# Shaping a minibinder against MmcQ

A tryptophan on a loop of the MmcQ protein offers a binder both a broad ring to lean on and a place to form hydrogen bonds. Around it lie other aromatic residues and several positive charges.

The MmcQ target sequence: MNRGELESFIVENFGVDADYPWARYPTHAVFRHGDNRKWFALIMDVPRNRLGLQGAEPLAVLNVKCDPFLIGSLREEPGCFPAYHMSKDTWITVALDGSVADGMIAMLLDMSYQLTASKTRGSRTK

The starting 64-residue minibinder: MKKVQKKVLKKYPELKEVYEKAKKKDPKEAAIMMDDIVQAAANGGSKELLEELIEVFIKFAKSQ

A model of the two together, with the target as the first chain:
Amino acid sequence: MNRGELESFIVENFGVDADYPWARYPTHAVFRHGDNRKWFALIMDVPRNRLGLQGAEPLAVLNVKCDPFLIGSLREEPGCFPAYHMSKDTWITVALDGSVADGMIAMLLDMSYQLTASKTRGSRTK
Amino acid sequence: MKKVQKKVLKKYPELKEVYEKAKKKDPKEAAIMMDDIVQAAANGGSKELLEELIEVFIKFAKSQ
């Protein structure tokens, strides 16, 4: 899955548009819940060598919140990395170059979405 | 979130005046921008990521 496909997938499946709050990094996108405004996905362009890869050209990546107990094993998967710009304890970085299967990206998005969802949503609807 | 916001304001005390100026211009936008700074800090955002959000907020507060 590339960046464009991922942005479309998030809009279609989670019903939220990207925001671009960083002026110097206009391609840094954030996706947030409509109710609590918590971030559940960020898309960034990161130089490949910042991820330990060959070359210096930009690579599109997805940052998602992840269960801390899964981060160690997930970082060993091809195309998954310690979080870039986000807490390495609770976030993971995923390449958007096709090295990670679409189904895996979808699962990681859903996990992040659930981890950042308000646990008090029922109380908000009283 | 209030705890993280207090920590951010301790580290970047200039944000207190920036936030008050921004609220006078557009209270909804000011709240969104302050919340983004707080979320970047709460999620372990790098210094680079966090300071760019702050710079955007300062420019917003100063603009006419």

All structures and binding outcomes here come from computation, not measurement. The binder's helix 3 lies against that tryptophan, target W39, while helix 4 meets the target loop from P21 to Y25. Each mutant is made from, and compared with, the best design so far, called the baseline.

## A to S at position 40

Binder A40, in helix 3, rests against target W39. The prediction flags serine as a possibly neutral change for affinity, and the baseline keeps alanine. S40 touches the same tryptophan, and binder L49 picks up target Y25. Either small side chain seems to fit.

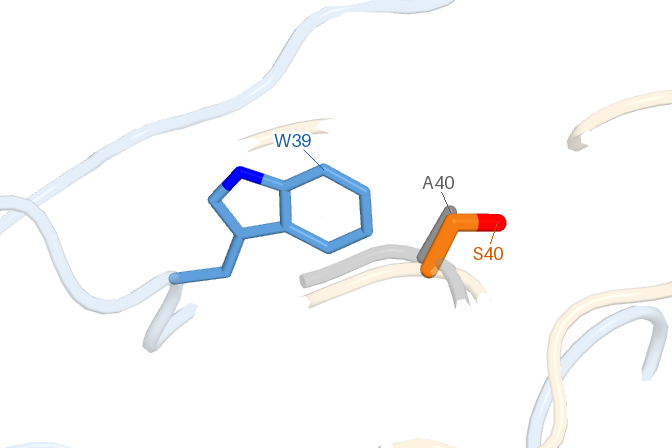
A to S at position 40 beside target W39, with the old side chain gray, the new one orange and target residues blue. Only one of the repeated predictions is pictured each time, with dashes for its possible hydrogen bonds; the text counts only contacts that most of the models share.

## S to V at position 46 and L to Y at position 53

Binder S46, in the loop between helices 3 and 4, hydrogen-bonds to target H85, and L53 in helix 4 contacts target P21 and W22. Per the model, binding moves sharply downward, and both mutations are dropped. No reliable placement of the binder emerges, so contacts cannot show which is responsible.

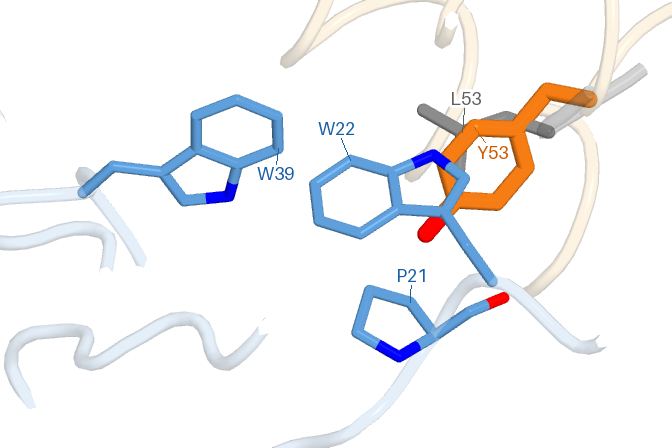
L to Y at position 53, with target P21, W22 and W39.

## E to K at position 52 and L to V at position 53

In helix 4, binder E52 forms a salt bridge with target R24 and hydrogen-bonds to the backbone of target A23 and R24, while L53 touches target P21 and W22. With these mutations, predicted affinity falls, and the baseline stands. K52 reaches only target Y25, and V53 only target W22. Charge reversal and reduced packing may both contribute.

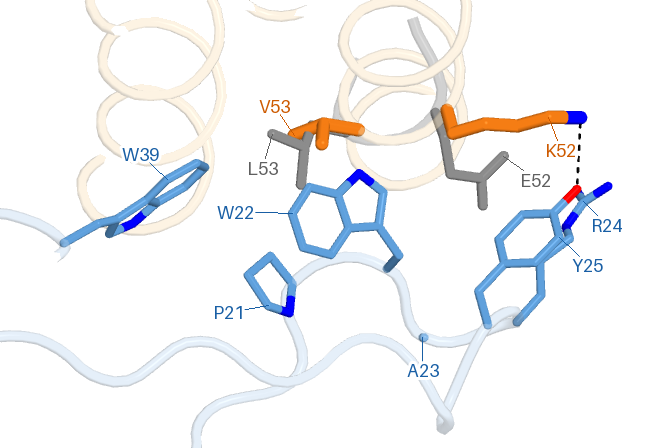
E to K at position 52 and L to V at position 53, along target P21 to Y25.

## I to F at position 32

Binder I32, in helix 3, only grazes target R32 and R37. The prediction flags a possible affinity gain, and F32 enters the baseline. The new ring lies against target R37, probably because it reaches farther and offers arginine a flat face.

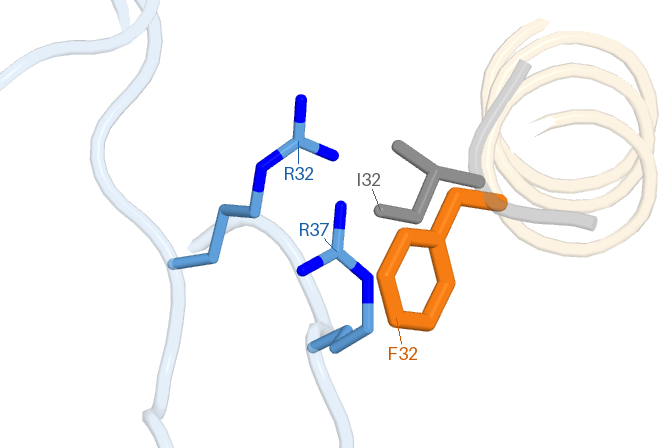
I to F at position 32, near target R32 and R37.

## N to I at position 43

Binder N43, in helix 3, contacts target M86, hydrogen-bonds to target W91 and shares a backbone hydrogen bond with target S87. Modelled binding moves neither up nor down, so asparagine stays. I43 keeps the backbone bond and adds packing against target W39 and L42, which may offset the lost bond to W91.

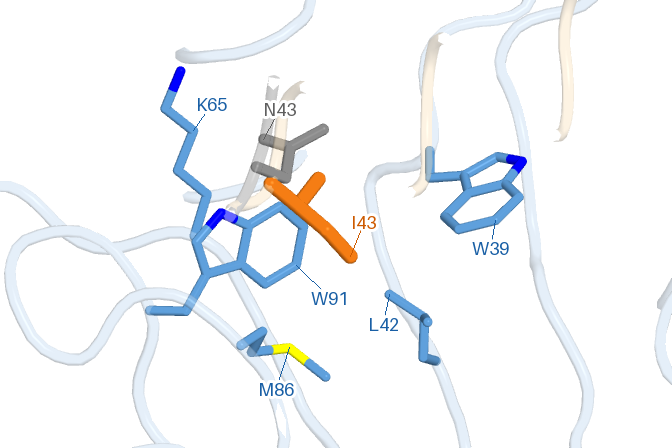
N to I at position 43, among target W39, L42, M86 and W91.

## L to F at position 9 and E to D at position 52

Binder L9, in helix 1, makes no lasting target contact, whereas E52 lies along target W22 to Y25. Through this pair of mutations, predicted affinity rises, and both are carried forward. F9 stays off the interface, D52 preserves the bonds to the target backbone, and binder E55 regains a salt bridge with target R24. The shorter acid may suit this loop, but neither mutation is tested alone.

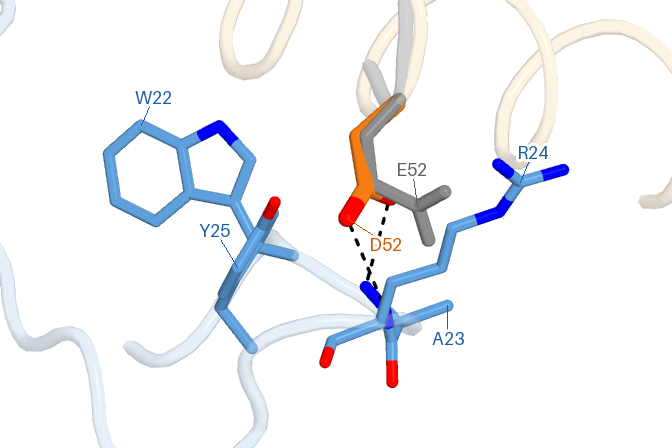
E to D at position 52, with target W22, A23, R24 and Y25.

## E to F at position 48 and L to V at position 53

In helix 4, binder E48 touches target Y25 and H85, and L53 touches target P21 and W22. A possible affinity loss is predicted, and neither mutation is kept. Both new side chains merely brush the target, and binder D36 and A40 lose their packing against target W39. Looser contact along helix 4 may unsettle helix 3.

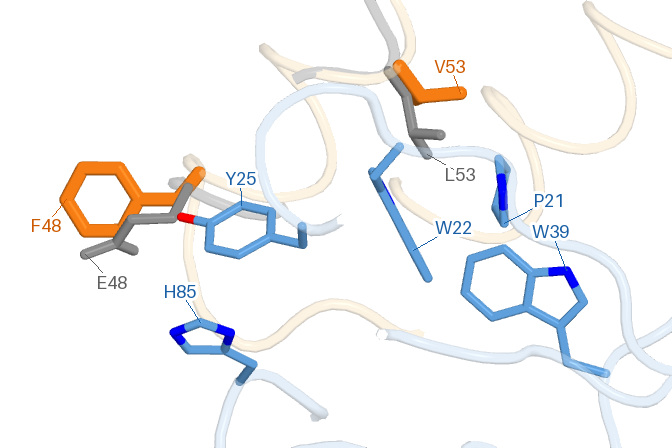
E to F at position 48 and L to V at position 53, with target P21, W22, Y25 and H85.

## N to L at position 43 and E to Y at position 55

Binder N43 hydrogen-bonds to target W91, and E55 in helix 4 pairs with target R24. Per the model, binding moves downward, leaving the baseline unchanged. L43 packs much as isoleucine does, while Y55 finds no steady partner. Since isoleucine is tolerated, the lost salt bridge is the likelier cause, though this is not isolated.

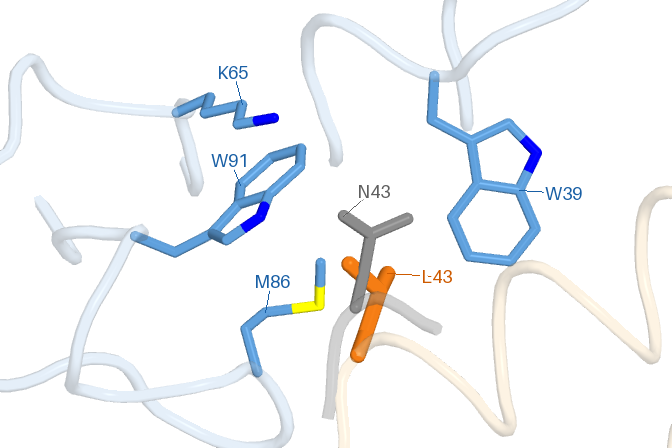
N to L at position 43, among target W39, K65, M86 and W91.

## D to P at position 52

Binder D52 contacts target W22 and hydrogen-bonds to the backbone of target A23 and R24. With proline, predicted affinity falls, so aspartate stays. P52 touches target R24 and Y25, but its side chain cannot accept hydrogen bonds, which probably explains the loss. Proline may also strain helix 4.

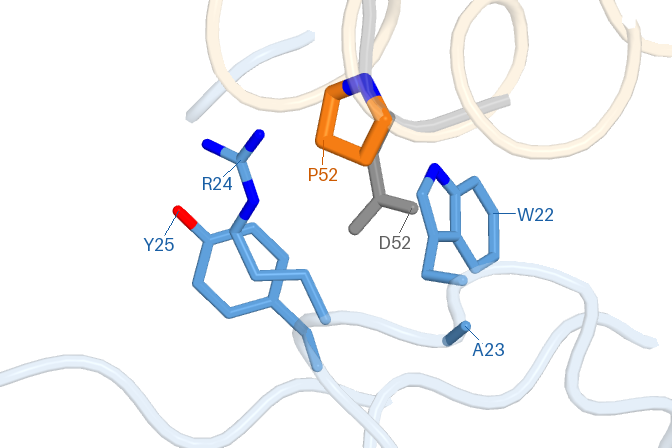
D to P at position 52, along target W22 to Y25.

## V to A at position 18 and Q to W at position 39

Binder V18, in helix 2, has no stable target contact. Binder Q39, in helix 3, touches target K38 and W39 and bonds to the backbone of target R37 and W39. The prediction flags a possible affinity gain, and both mutations join the baseline.

The binder's new W39 gives up the R37 bond but extends to target T116. Binder F32, D35 and N43 also gain contacts with target R32, R37 and K65, respectively. The larger ring plausibly seats helix 3 better, although A18 may contribute.

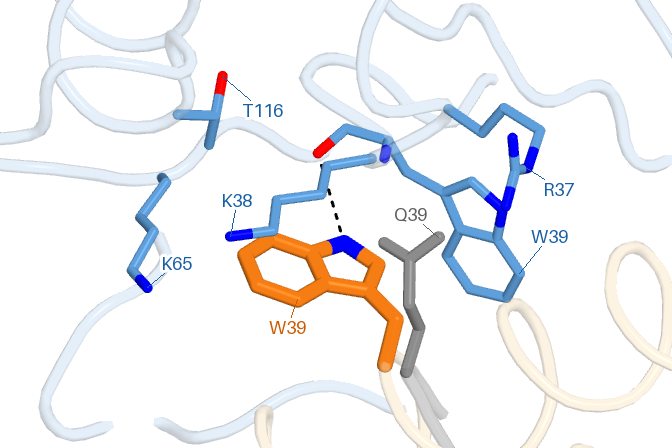
Q to W at binder position 39, with target R37, K38, W39 and T116.

## D to E at position 36 and E to F at position 48

Binder D36, in helix 3, forms a salt bridge with target R32 and a hydrogen bond with target W39, while E48 touches target H85. Modelled binding moves steeply downward, and the pair is discarded. The model finds no dependable bound arrangement. A longer acid might misalign the bonds at position 36, but F48 may share the blame.

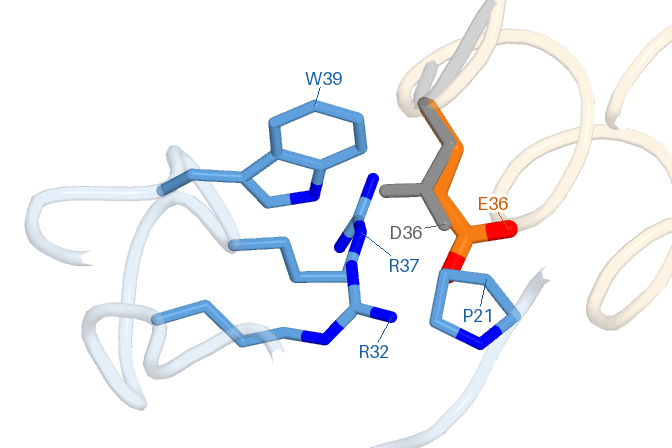
D to E at position 36, overlaid on the earlier design's pose, with target R32, R37 and W39.

## D to R at position 52

Binder D52 nestles against target W22 to Y25, bonding to the loop's backbone. With arginine, predicted affinity falls far, and the baseline stands. R52 holds only target Y25, binder V56 loses target A23, and binder K59 sits near the like-charged target R24. As with lysine, a positive side chain seems unable to replace an acid beside this arginine.

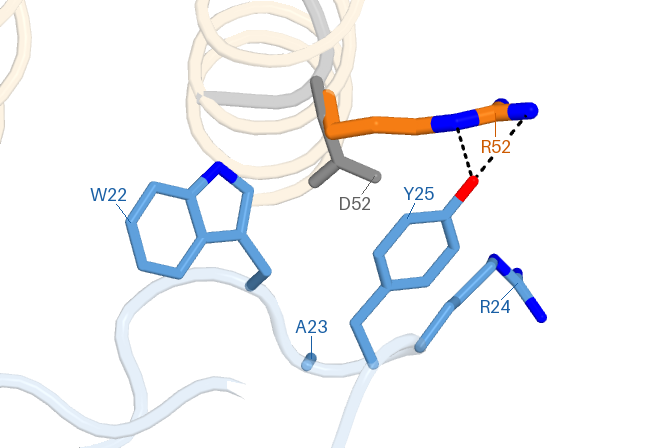
D to R at position 52, along target W22 to Y25.

## G to H at position 45 and L to Y at position 49

Binder G45, in the loop, skims target H85 and M86, and L49 in helix 4 sits among target W22, Y25 and H85. The prediction flags a possible large loss of affinity, and neither mutation is retained. There is no trustworthy pose to explain it. Tyrosine may crowd the aromatic residues, or the loop may need glycine's flexibility.

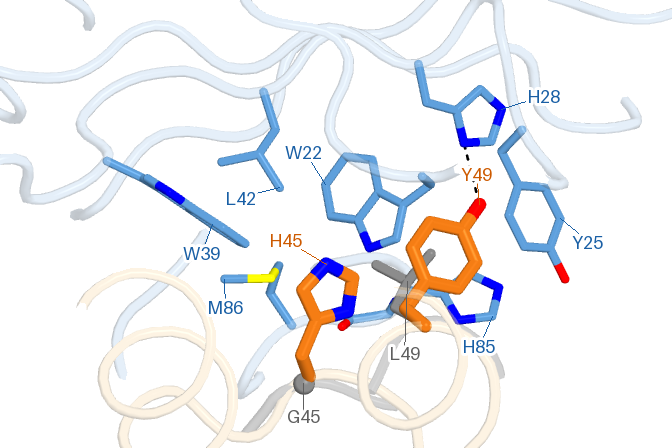
G to H at position 45 and L to Y at position 49, with target W22, Y25, H85 and M86.

## S to L at position 46

Binder S46 hydrogen-bonds to both the backbone and the side chain of target H85. Per the model, binding moves downward, so serine remains. L46 still touches H85 but makes neither bond, suggesting that nonpolar bulk cannot replace this polar fit.

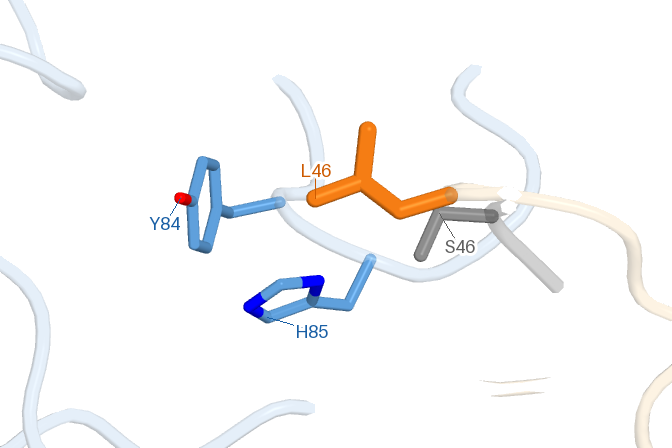
S to L at position 46, beside target Y84 and H85.

## A to S at position 40

Binder A40 still rests on target W39, now within a changed baseline. With serine, predicted affinity rises, and S40 is adopted. It touches the same tryptophan and adds no bond to the target, so the contacts do not explain the gain. The earlier neutral result suggests that the effect depends on the intervening mutations.

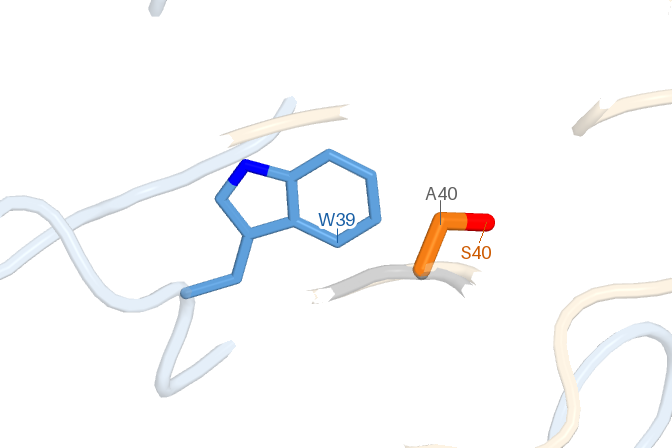
A to S at position 40, beside target W39.

## L to Y at position 53

Binder L53 now contacts target P21, W22 and W39. The prediction points to a possible large drop in affinity, and leucine is kept. Y53 retains only P21. Valine also loses contacts here, so leucine's size and shape appear to match this patch.

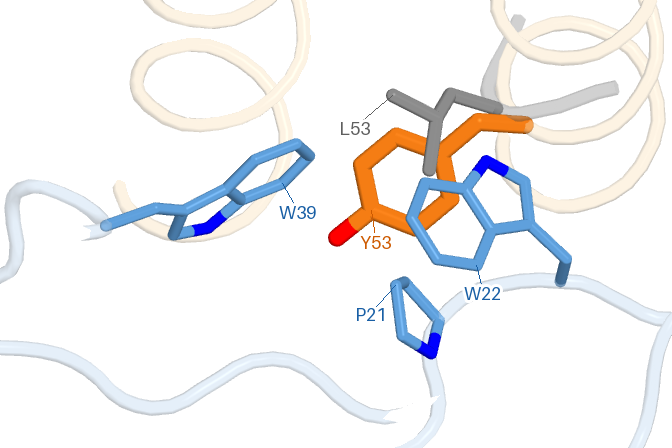
L to Y at position 53, with target P21, W22 and W39.

## N to D at position 43 and E to I at position 48

Binder N43 hydrogen-bonds to target K65, W91 and the S87 backbone, and E48 to target Y25. Computed binding moves far downward, and both mutations are dropped. D43 forms a salt bridge with K65, but the bonds to S87 and Y25 vanish, as do those from binder D35 to target R37 and from binder W39 to the target backbone. These losses probably outweigh the new charge pair, though each mutation's share is unknown.

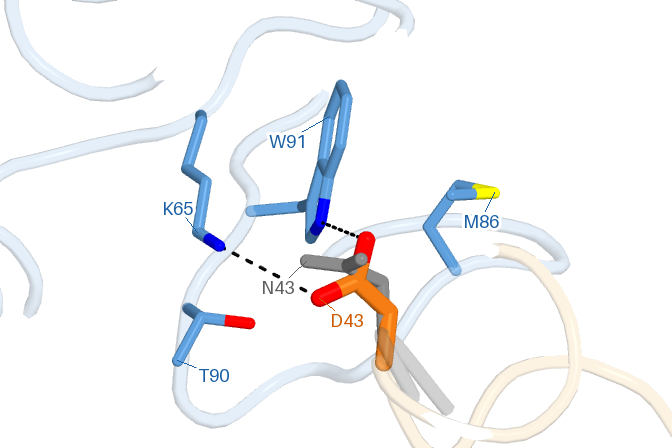
N to D at position 43, among target K65, M86, T90 and W91.

## What MmcQ wants from a binder

The best design overall carries F9, A18, F32, W39, S40 and D52, and is predicted to bind far better than the starting design.

Its sequence: MKKVQKKVFKKYPELKEAYEKAKKKDPKEAAFMMDDIVWSAANGGSKELLEDLIEVFIKFAKSQ

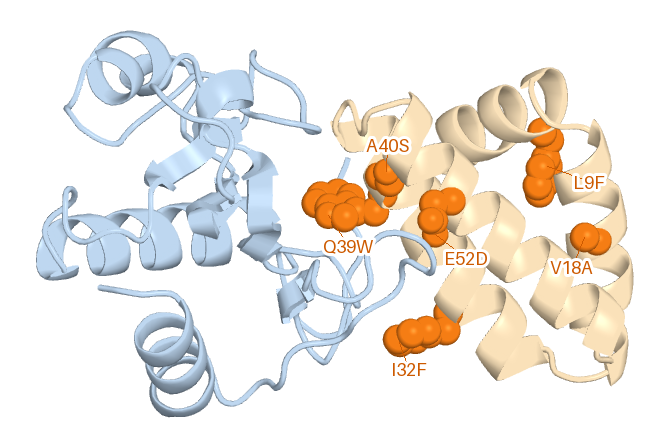
The final complex, with the target pale blue, the binder pale orange and side chains that differ from the start as orange spheres.

On binder helix 3, the predictions favor aromatic rings at position 32, against target R32 and R37, and probably at position 39, reaching target K38 and T116. Aspartates at 35 and 36 pair with those arginines, and a small residue at 40, here serine, fits against target W39. Position 43, facing target W91, accepts asparagine or isoleucine.

In the binder's loop and helix 4, they favor serine at 46 for bonding to target H85, leucines at 49 and 53 around target W22, and acids at 48, 52 and 55 along target A23 to Y25. The evidence for positions 36, 48, 49 and 55 comes from contacts and paired mutations, and for 35 from contacts alone.

The predictions disfavor a positive charge or proline at 52, tyrosine at 53 and leucine at 46. Extra bulk appears useful where it reaches new target surface, and costly where it disrupts a close fit without replacing it.